Designing a minibinder against a RimI-like acetylase

The starting design is a 92-residue minibinder that lays a β-sheet and a helix against a bacterial ribosomal protein S18 acetylase RimI-like enzyme. All structures and binding effects described here, however reasonable they look, are computed and have not been measured.

Target sequence: MEFYQANKFDIEGVAQLFDLYRQFYEQPKNLTGAYKFIEERLSTEDSIIFVAKREGEYVGFAQLYPTYSSVSMKKVWILNDLFVMKDERQSGVAQQLLQLAIELCRQTDAKYLTLETAITNEKAQKLYEKNGFVRDTIFAHYELSFVSTDNKNL

Starting binder sequence: MIKLLYKDLNKKYHVSVWRNEKDPKSFLYTLRRRNERRKFFYLNDKGELKEISYEEYLKLLDEGDFYFKRNYEFKSEEEAYKFMKQVGKILK

Folding the sequences together gives this model.
């Protein structure tokens, strides 16, 4: 099993994983949209993508977006996407991808690594808690939408 | 982790292969070397390899049932072209 940071030679493999990831979250198949999205992330370098490969096949990825804690004047990473192919979910791929995200935080001297997961996703919550994540109980999340509420492509 | 900072300085030619699930004799490819502009190719079900535009590539990718097969590396552009013309004999 090979793990590394994606580059422009990984656009196609990551785009396929991203399209599957979106479909897992009930979005319509849109391989071209996924391709253009991943191409833009890798070309502008405004995210970090880690990939897992088994014998040349892409089997999982993690995507992190940078932000900052202004008060601390330090970098923060958002683990925005974590996805593993169904056939590989019992092989420790998600744990290893998460470990790479944690190592990125150490290498960049980040204040913390943050994420959001559904309150109903107990498997993901257990994975994160096992790795030292603590559920936030202090701050409220607010959202102002600029898209139609009848559109499920948010 | 040293891989977190890895920049690919590989001088090989990279071919990314999409296979059409409903037409397994047709393929889409990208060909790239380092920071050179990508080239795009379509192999039709008659074995004809054509260079196509990025717009045509995206259109075929959108309209077809393509799935990503894998990346292949070659020392020369000639080897990459030979592979793209004959991928069905190499993969299966």
């Amino acid at each position: 099993m090979e793990f590394y940071q994606a580059n422009k030679f990984d656009i196609e493999g990551v785009a396929q994983l991203f399209d599957l990831y979106r479909q897992f979250y009930e979005q319509p198949k849109n391989l071209t949209g996924a391709y253009k999205f991943i191409e833009e992330r890798l070309s502008t370098e405004d995210s970090i993508i880690f990939v897992a490969k088994r014998e040349g096949e892409y089997v999982g990825f993690a995507q992190l977006y940078p932000t900052y804690s202004s008060v601390s004047m330090k970098k923060v990473w958002i683990l925005n996407d974590l996805f593993v192919m169904k056939d590989e979910r019992q092989s420790g791929v998600a744990q290893q991808l998460l470990q790479l995200a944690i190592e990125l935080c150490r290498q960049t001297d980040a204040k913390y690594l943050t994420l959001e997961t559904a309150i109903t996703n107990e498997k993901a919550q257990k994975l994160y808690e096992k790795n030292g994540f603590v559920r936030d109980t202090i701050f409220a999340h607010y959202e102002l939408s600029f898209v139609s509420t009848d559109n499920k492509n948010l | 982790m040293i891989k977190l900072l890895y920049k690919d300085l590989n001088k090989k030619y990279h071919v990314s292969v999409w296979r059409n699930e409903k037409d397994p004799k047709s393929f889409l490819y990208t060909l790239r070397r380092r920071n050179e502009r990508r080239k795009f190719f379509y192999l039709n079900d008659k074995g004809e390899l054509k260079e196509i535009s990025y717009e045509e590539y995206l259109k075929l990718l959108d309209e077809g049932d393509f799935y990503f097969k894998r990346n292949y590396e070659f020392k020369s552009e000639e080897e990459a072209y030979k592979f793209m013309k004959q991928v069905g004999k190499i993969l299966k």

The binder's sheet covers the target helix bearing F9, E12 and Q16, using H14, S16, W18, T30, R32 and F68. Binder Y54, Y57, L58, L61 and D62 line a second target helix, which bears L31, T32, Y35 and E39. Near the binder's N-terminus, L4 rests against target F50, E103 and Q107. All mutations are in the binder, and each variant is built from and compared with the best design so far.

1. M1→F replaces a terminal methionine that only grazes target E103 and Q107. The variant is predicted to bind more weakly. The phenylalanine brushes Q107 alone, and such marginal contacts do not explain the loss. M1 stays.

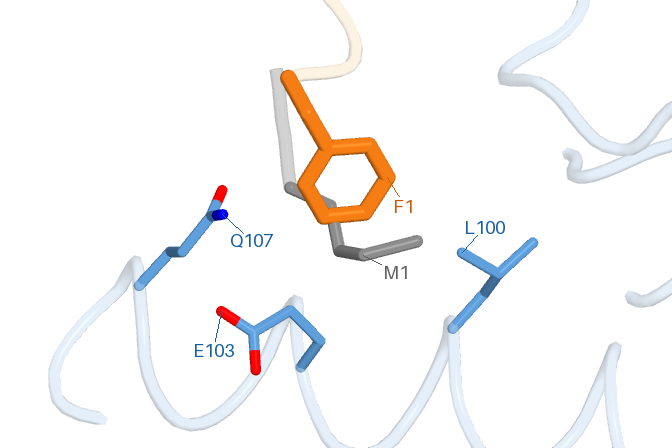
M1→F near target L100, E103 and Q107, with the old side chain gray, the new one orange and target residues blue. These views use one predicted model apiece and draw its polar contacts as dashes; only those that persist from model to model count as bonds in the text.

2. R34→Q alters a loop residue whose backbone hydrogen-bonds to target K8. Predicted affinity is essentially unchanged, and the mutation is not kept. Glutamine loses that bond and just reaches target F9, while binder R32 gains a salt bridge to target E12, which may compensate.

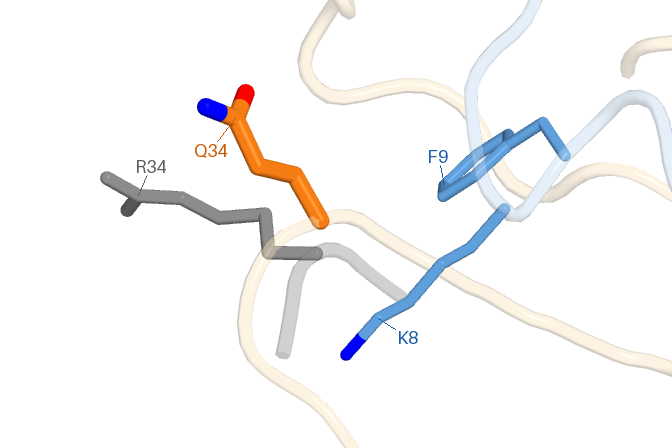
R34→Q beside target K8 and F9.

3. D62→S shortens a helix residue that hydrogen-bonds to target T32 through its backbone. No real change in affinity is expected. Serine makes the same bond, as befits a contact that needs no particular side chain, and D62 is retained.

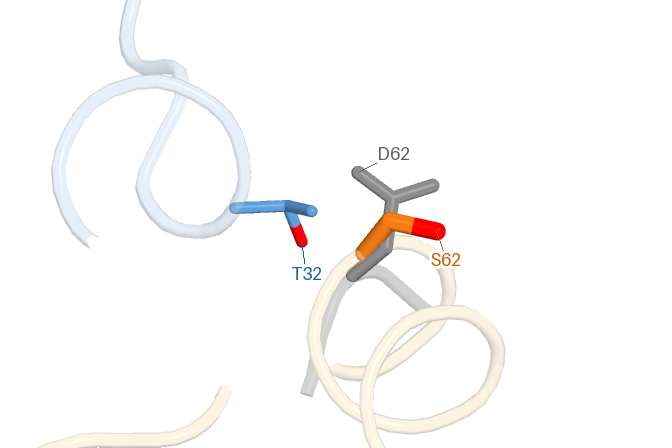
D62→S beside target T32.

4. H14→F, R38→M and Y57→H are made together. H14 lies against target F9, R38 forms a hydrogen bond with target Y35 and a salt bridge with E39, and Y57 rests on target Y35. The result is a large predicted loss, and the variant is dropped. The complex cannot be modelled reliably, so its contacts are unknown. Methionine cannot pair with a carboxylate as arginine does, but any of the three mutations could be responsible.

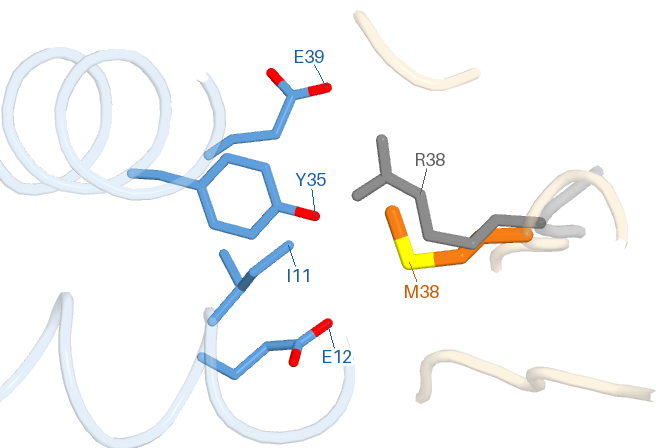
R38→M with target I11, E12, Y35 and E39.

5. L4→E, Y54→K and D62→L change the residues that respectively contact target F50, E103 and Q107, hydrogen-bond to target E39, and make a backbone bond to target T32. This combination is expected to reduce affinity greatly and is discarded. Again no dependable binding arrangement emerges. A carboxylate between a phenyl ring and another glutamate is a plausible liability at position 4, though it is not tested alone.

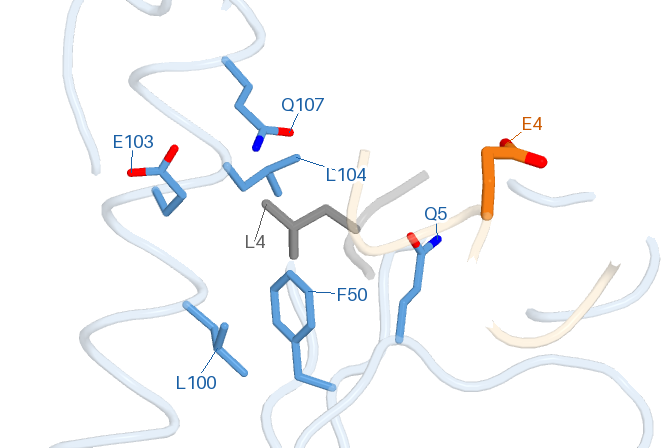
L4→E, with the variant laid onto the earlier design's pose, among target Q5, F50, L100, E103, L104 and Q107.

6. Y67→T puts a small, β-branched residue in place of a strand tyrosine that leans on target Q16. The outcome is a predicted gain, and this becomes the best design so far. Threonine hardly reaches Q16, but the binder helix shifts its contacts: L61 and D62 now sit against target T32 in place of L58, and D62 trades its backbone bond for a side-chain hydrogen bond. Removing the ring may let the helix settle better, and threonine also suits a β-strand.

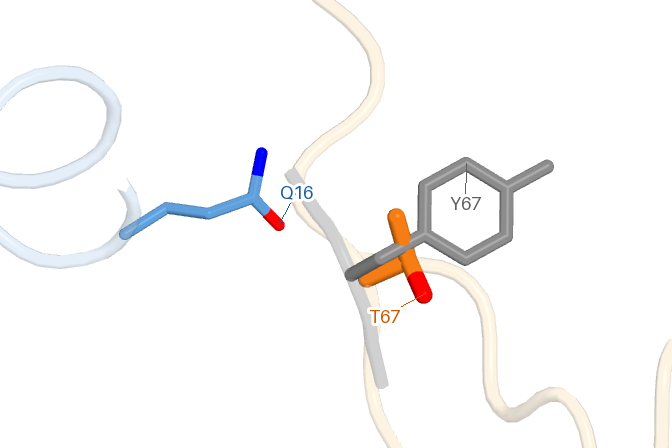
Y67→T beside target Q16.

7. L9→R, R34→L and N71→Q come next. L9 contacts target N7 and F9, R34 now only skims target F9, and N71 hydrogen-bonds to target Y58 and the backbone of F9. The variant is predicted to bind more tightly, and all three mutations are carried forward. R9 keeps contact with F9 and adds a salt bridge to target D10 and a hydrogen bond to target Y4, despite lying near the positive target K53. L34 gives F9 a nonpolar neighbor. The longer Q71 keeps the asparagine's bonds and also bonds to target K53 and, backbone to backbone, G56. Each could help, and their shares cannot be separated.

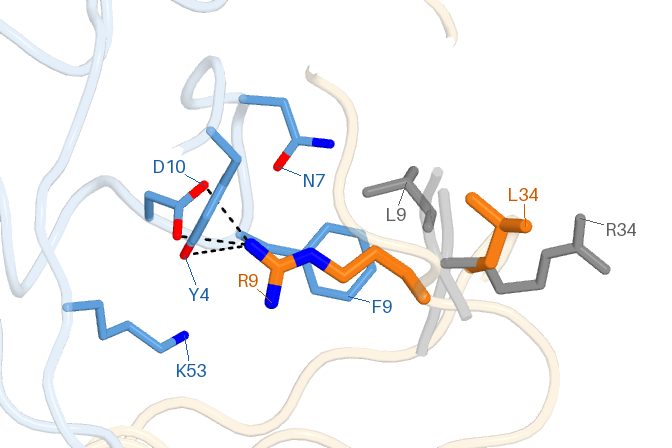
L9→R and R34→L, with the old binder laid onto the new pose, near target Y4, N7, F9, D10 and K53.

8. R9→Y, R38→K and F66→M replace the arginine that engages target Y4, F9 and D10, the arginine paired with target E39, and a phenylalanine at the fringe of target L31. A large predicted loss follows, so none is kept. Y9 hydrogen-bonds to Y4 and D10 but cannot form a salt bridge. K38 still pairs with E39, and M66 remains peripheral. Binder L61 and D62 also give up their side-chain contacts with target T32, which may matter alongside the missing charge.

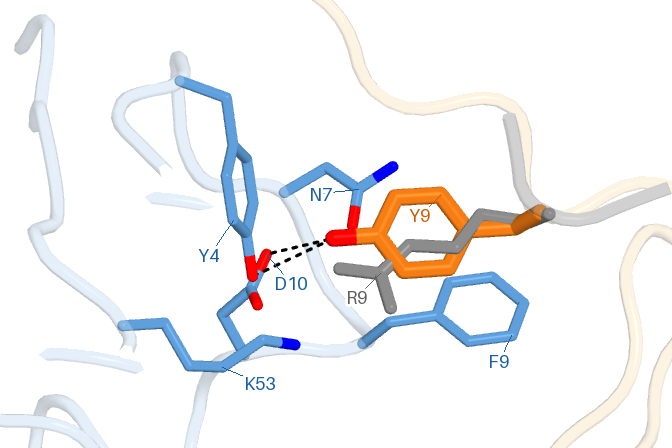
R9→Y with target Y4, N7, F9, D10 and K53.

9. R70→K exchanges a strand arginine that lies along target E55, G56 and E57, bonding to the E55 backbone and forming a salt bridge with E57. The variant is predicted to bind about as well and is not adopted. Lysine stays against G56 and E57 but makes neither polar interaction, suggesting that these contribute little.

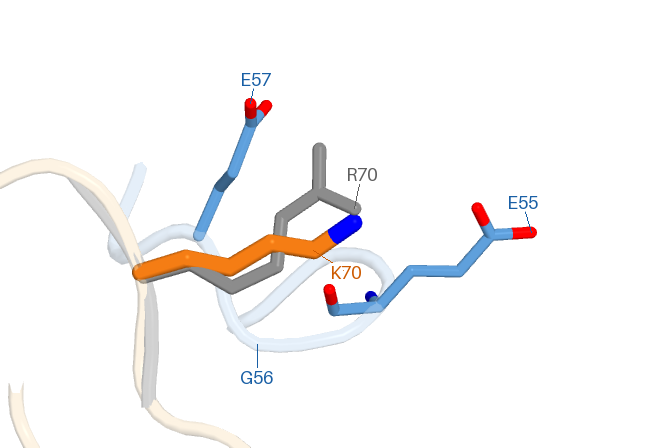
R70→K along target E55, G56 and E57.

10. L5→K, Y6→E and R32→D alter two regions. L5 touches target F50 and pairs its backbone with target Q5, and Y6 rests on that glutamine. R32 contacts target K8 and F9, bonds to the K8 backbone and forms a salt bridge with target E12. The predicted effect is neutral, and the best design so far stands. E6 makes no lasting contact, and D32 keeps only F9. However, K5 takes over a salt bridge to target E2 from binder K7, and binder R38 picks up E12. Neighboring positive residues appear able to substitute for one another.

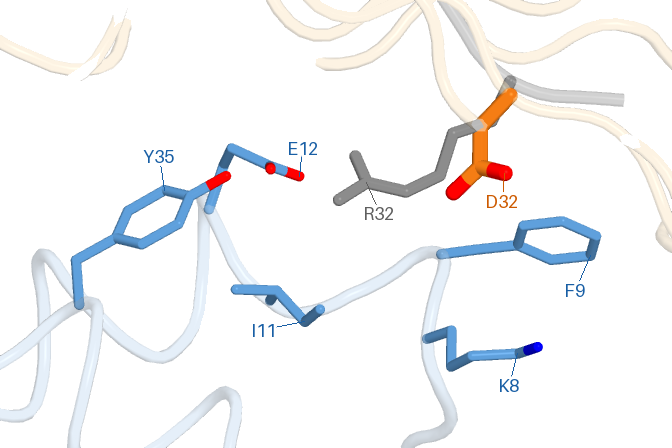
R32→D with target K8, F9, I11, E12 and Y35.

11. R9→H, L34→F and T67→V replace the partner of target D10, the leucine against target F9, and the threonine just within reach of target Q16. Together they are expected to reduce affinity and are set aside. H9 still touches F9 and hydrogen-bonds to target N7, but loses Y4 and D10. F34 makes less contact with F9 than leucine did, and V67 remains marginal. As in variant 8, the loss is consistent with a useful salt bridge at position 9, without isolating it.

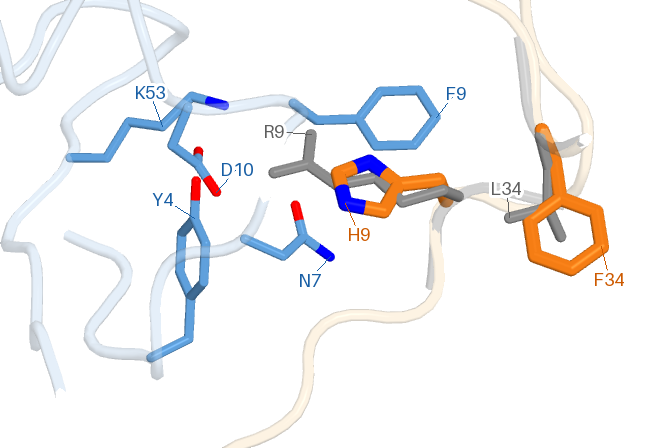
R9→H and L34→F near target Y4, N7, F9, D10 and K53.

12. L5→K and R70→K return, now with S16→N. L5 contacts target Q5 and F50, S16 sits against target E12 without a hydrogen bond at this stage, and R70 lies along target E55 to E57. The set is expected to enhance affinity and becomes the best design so far. N16 hydrogen-bonds to E12, K5 keeps the backbone pairing with Q5 and lies against target Y4, and K70 holds the E57 salt bridge. Since R70→K alone was neutral, as was a combination containing L5→K, the longer polar reach of N16 is an attractive but unproven explanation.

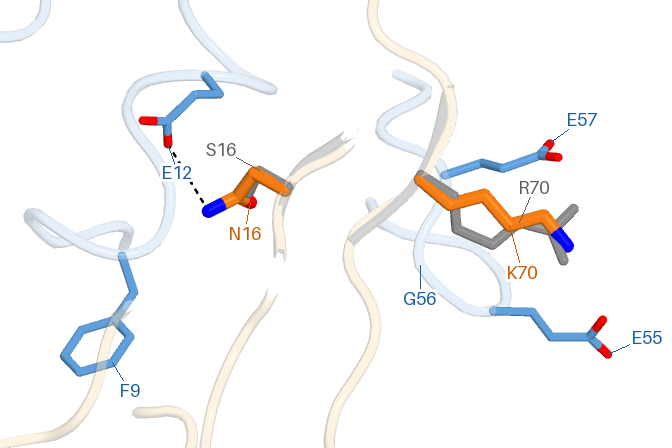
R70→K and S16→N with target F9, E12, E55, G56 and E57.

13. N10→M, L34→W and Y54→K change a loop residue with no persistent target contact, the leucine on target F9, and the tyrosine bonded to target E39. The variant is predicted to bind more weakly and is not retained. M10 grazes F9, W34 spreads over target N7, K8 and F9, and K54 forms a salt bridge with E39. Meanwhile binder L4 loses target E103 and Q107, and K5 loses target Y4. The added local contacts seem not to make up for a less suitable overall fit.

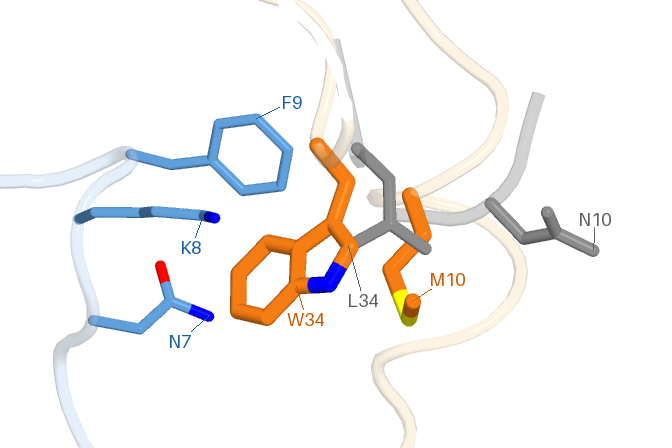
L34→W and N10→M beside target N7, K8 and F9.

14. Y54→R changes only the tyrosine that hydrogen-bonds to target E39. This gives a predicted loss, so Y54 stays. Arginine forms a salt bridge with E39, and the same N-terminal contacts lapse as in variant 13. With binder R38 already serving E39 and target K36 nearby, another positive charge may offer less than a neutral aromatic donor. That reading also fits both variants containing Y54→K.

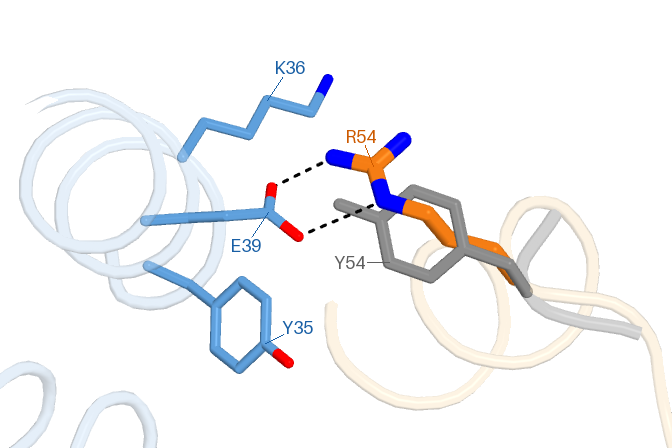
Y54→R with target Y35, K36 and E39.

15. R32→D, R33→K and Y57→F replace the arginine spanning target K8, F9 and E12, a neighbor that skims target F9, and a tyrosine that now both contacts and hydrogen-bonds to target Y35. The variant is predicted to bind far more weakly and is rejected. D32 pairs with K8, K33 stays peripheral, and F57 keeps the ring contact but has no hydroxyl to bond with. Binder R38 leaves target E39 for E12, and L34 loses F9. Weaker attachment to the Y35 and E39 helix is a possible cause.

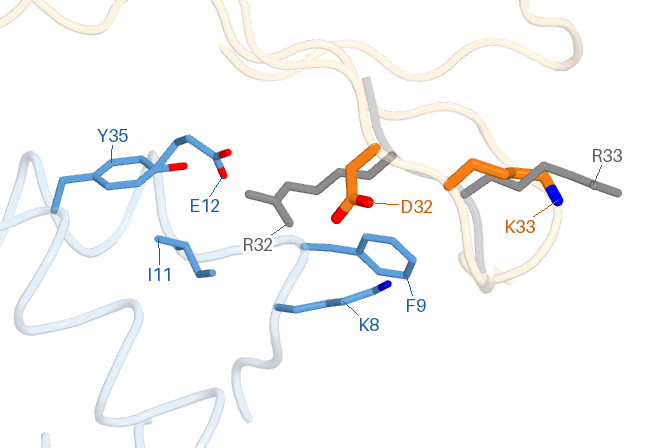
R32→D and R33→K with target K8, F9, I11, E12 and Y35.

16. R32→D is made alone, removing the salt bridge to target E12 and the bond to the target K8 backbone. Predicted affinity holds about level, and R32 is kept. Aspartate still touches target K8 and F9 and forms a salt bridge with K8, so either charge can apparently find a partner here. The loss in variant 15 therefore probably involves R33→K, Y57→F or their interplay with D32. Binder L4 and K5 shed the same contacts as in variants 13 and 14, so that shift alone is unlikely to explain those losses.

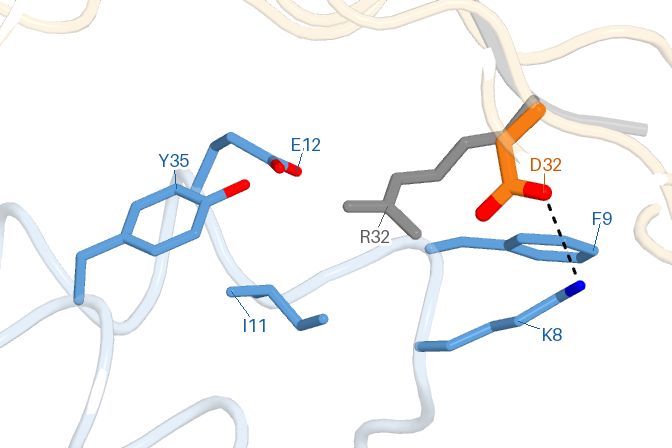
R32→D with target K8, F9, I11, E12 and Y35.

The best design overall is variant 12, which carries L5→K, L9→R, S16→N, R34→L, Y67→T, R70→K and N71→Q. Its interface is modelled with confidence, and it is predicted to bind far more tightly than the starting design.

Final binder sequence: MIKLKYKDRNKKYHVNVWRNEKDPKSFLYTLRRLNERRKFFYLNDKGELKEISYEEYLKLLDEGDFTFKKQYEFKSEEEAYKFMKQVGKILK

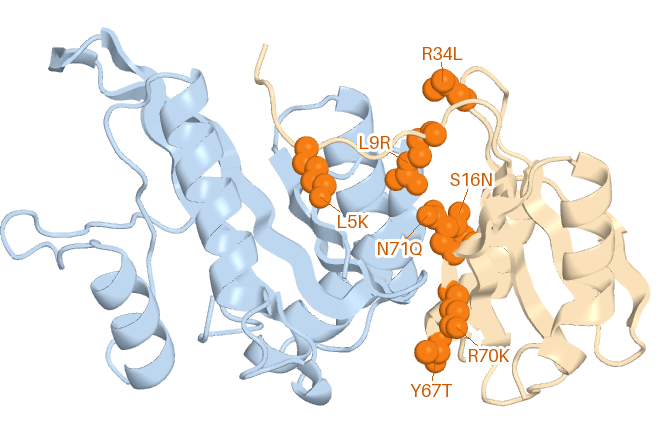
The final complex, with the target pale blue, the binder pale orange and side chains that differ from the start as orange spheres.

The predictions favor a binder that surrounds target F9 and supplies polar partners to the acids nearby. Binder H14, R32 and L34 cover the ring, R9 pairs with target D10, N16 and T30 hydrogen-bond to target E12, and Q71 links the F9 backbone to target K53 and Y58. Binder W18 and F68 provide aromatic surface over target E12 and Q16, while position 67 does better with threonine than with tyrosine.

Along the second target helix, the favored arrangement has binder W18, Y57, L58 and L61 around target Y35, with binder R38 and Y54 sharing target E39. Binder L4 adds a nonpolar contact at target F50 and L104. Position 32 tolerates aspartate, 62 serine, and 70 either arginine or lysine.

The clearest things to avoid are phenylalanine at binder position 1 and arginine at 54, where a new salt bridge still comes with a predicted loss. Evidence from combined mutations also cautions against removing the charge at 9 or 38, placing an acid at 4 or a large ring at 34, and giving up the tyrosine at 57.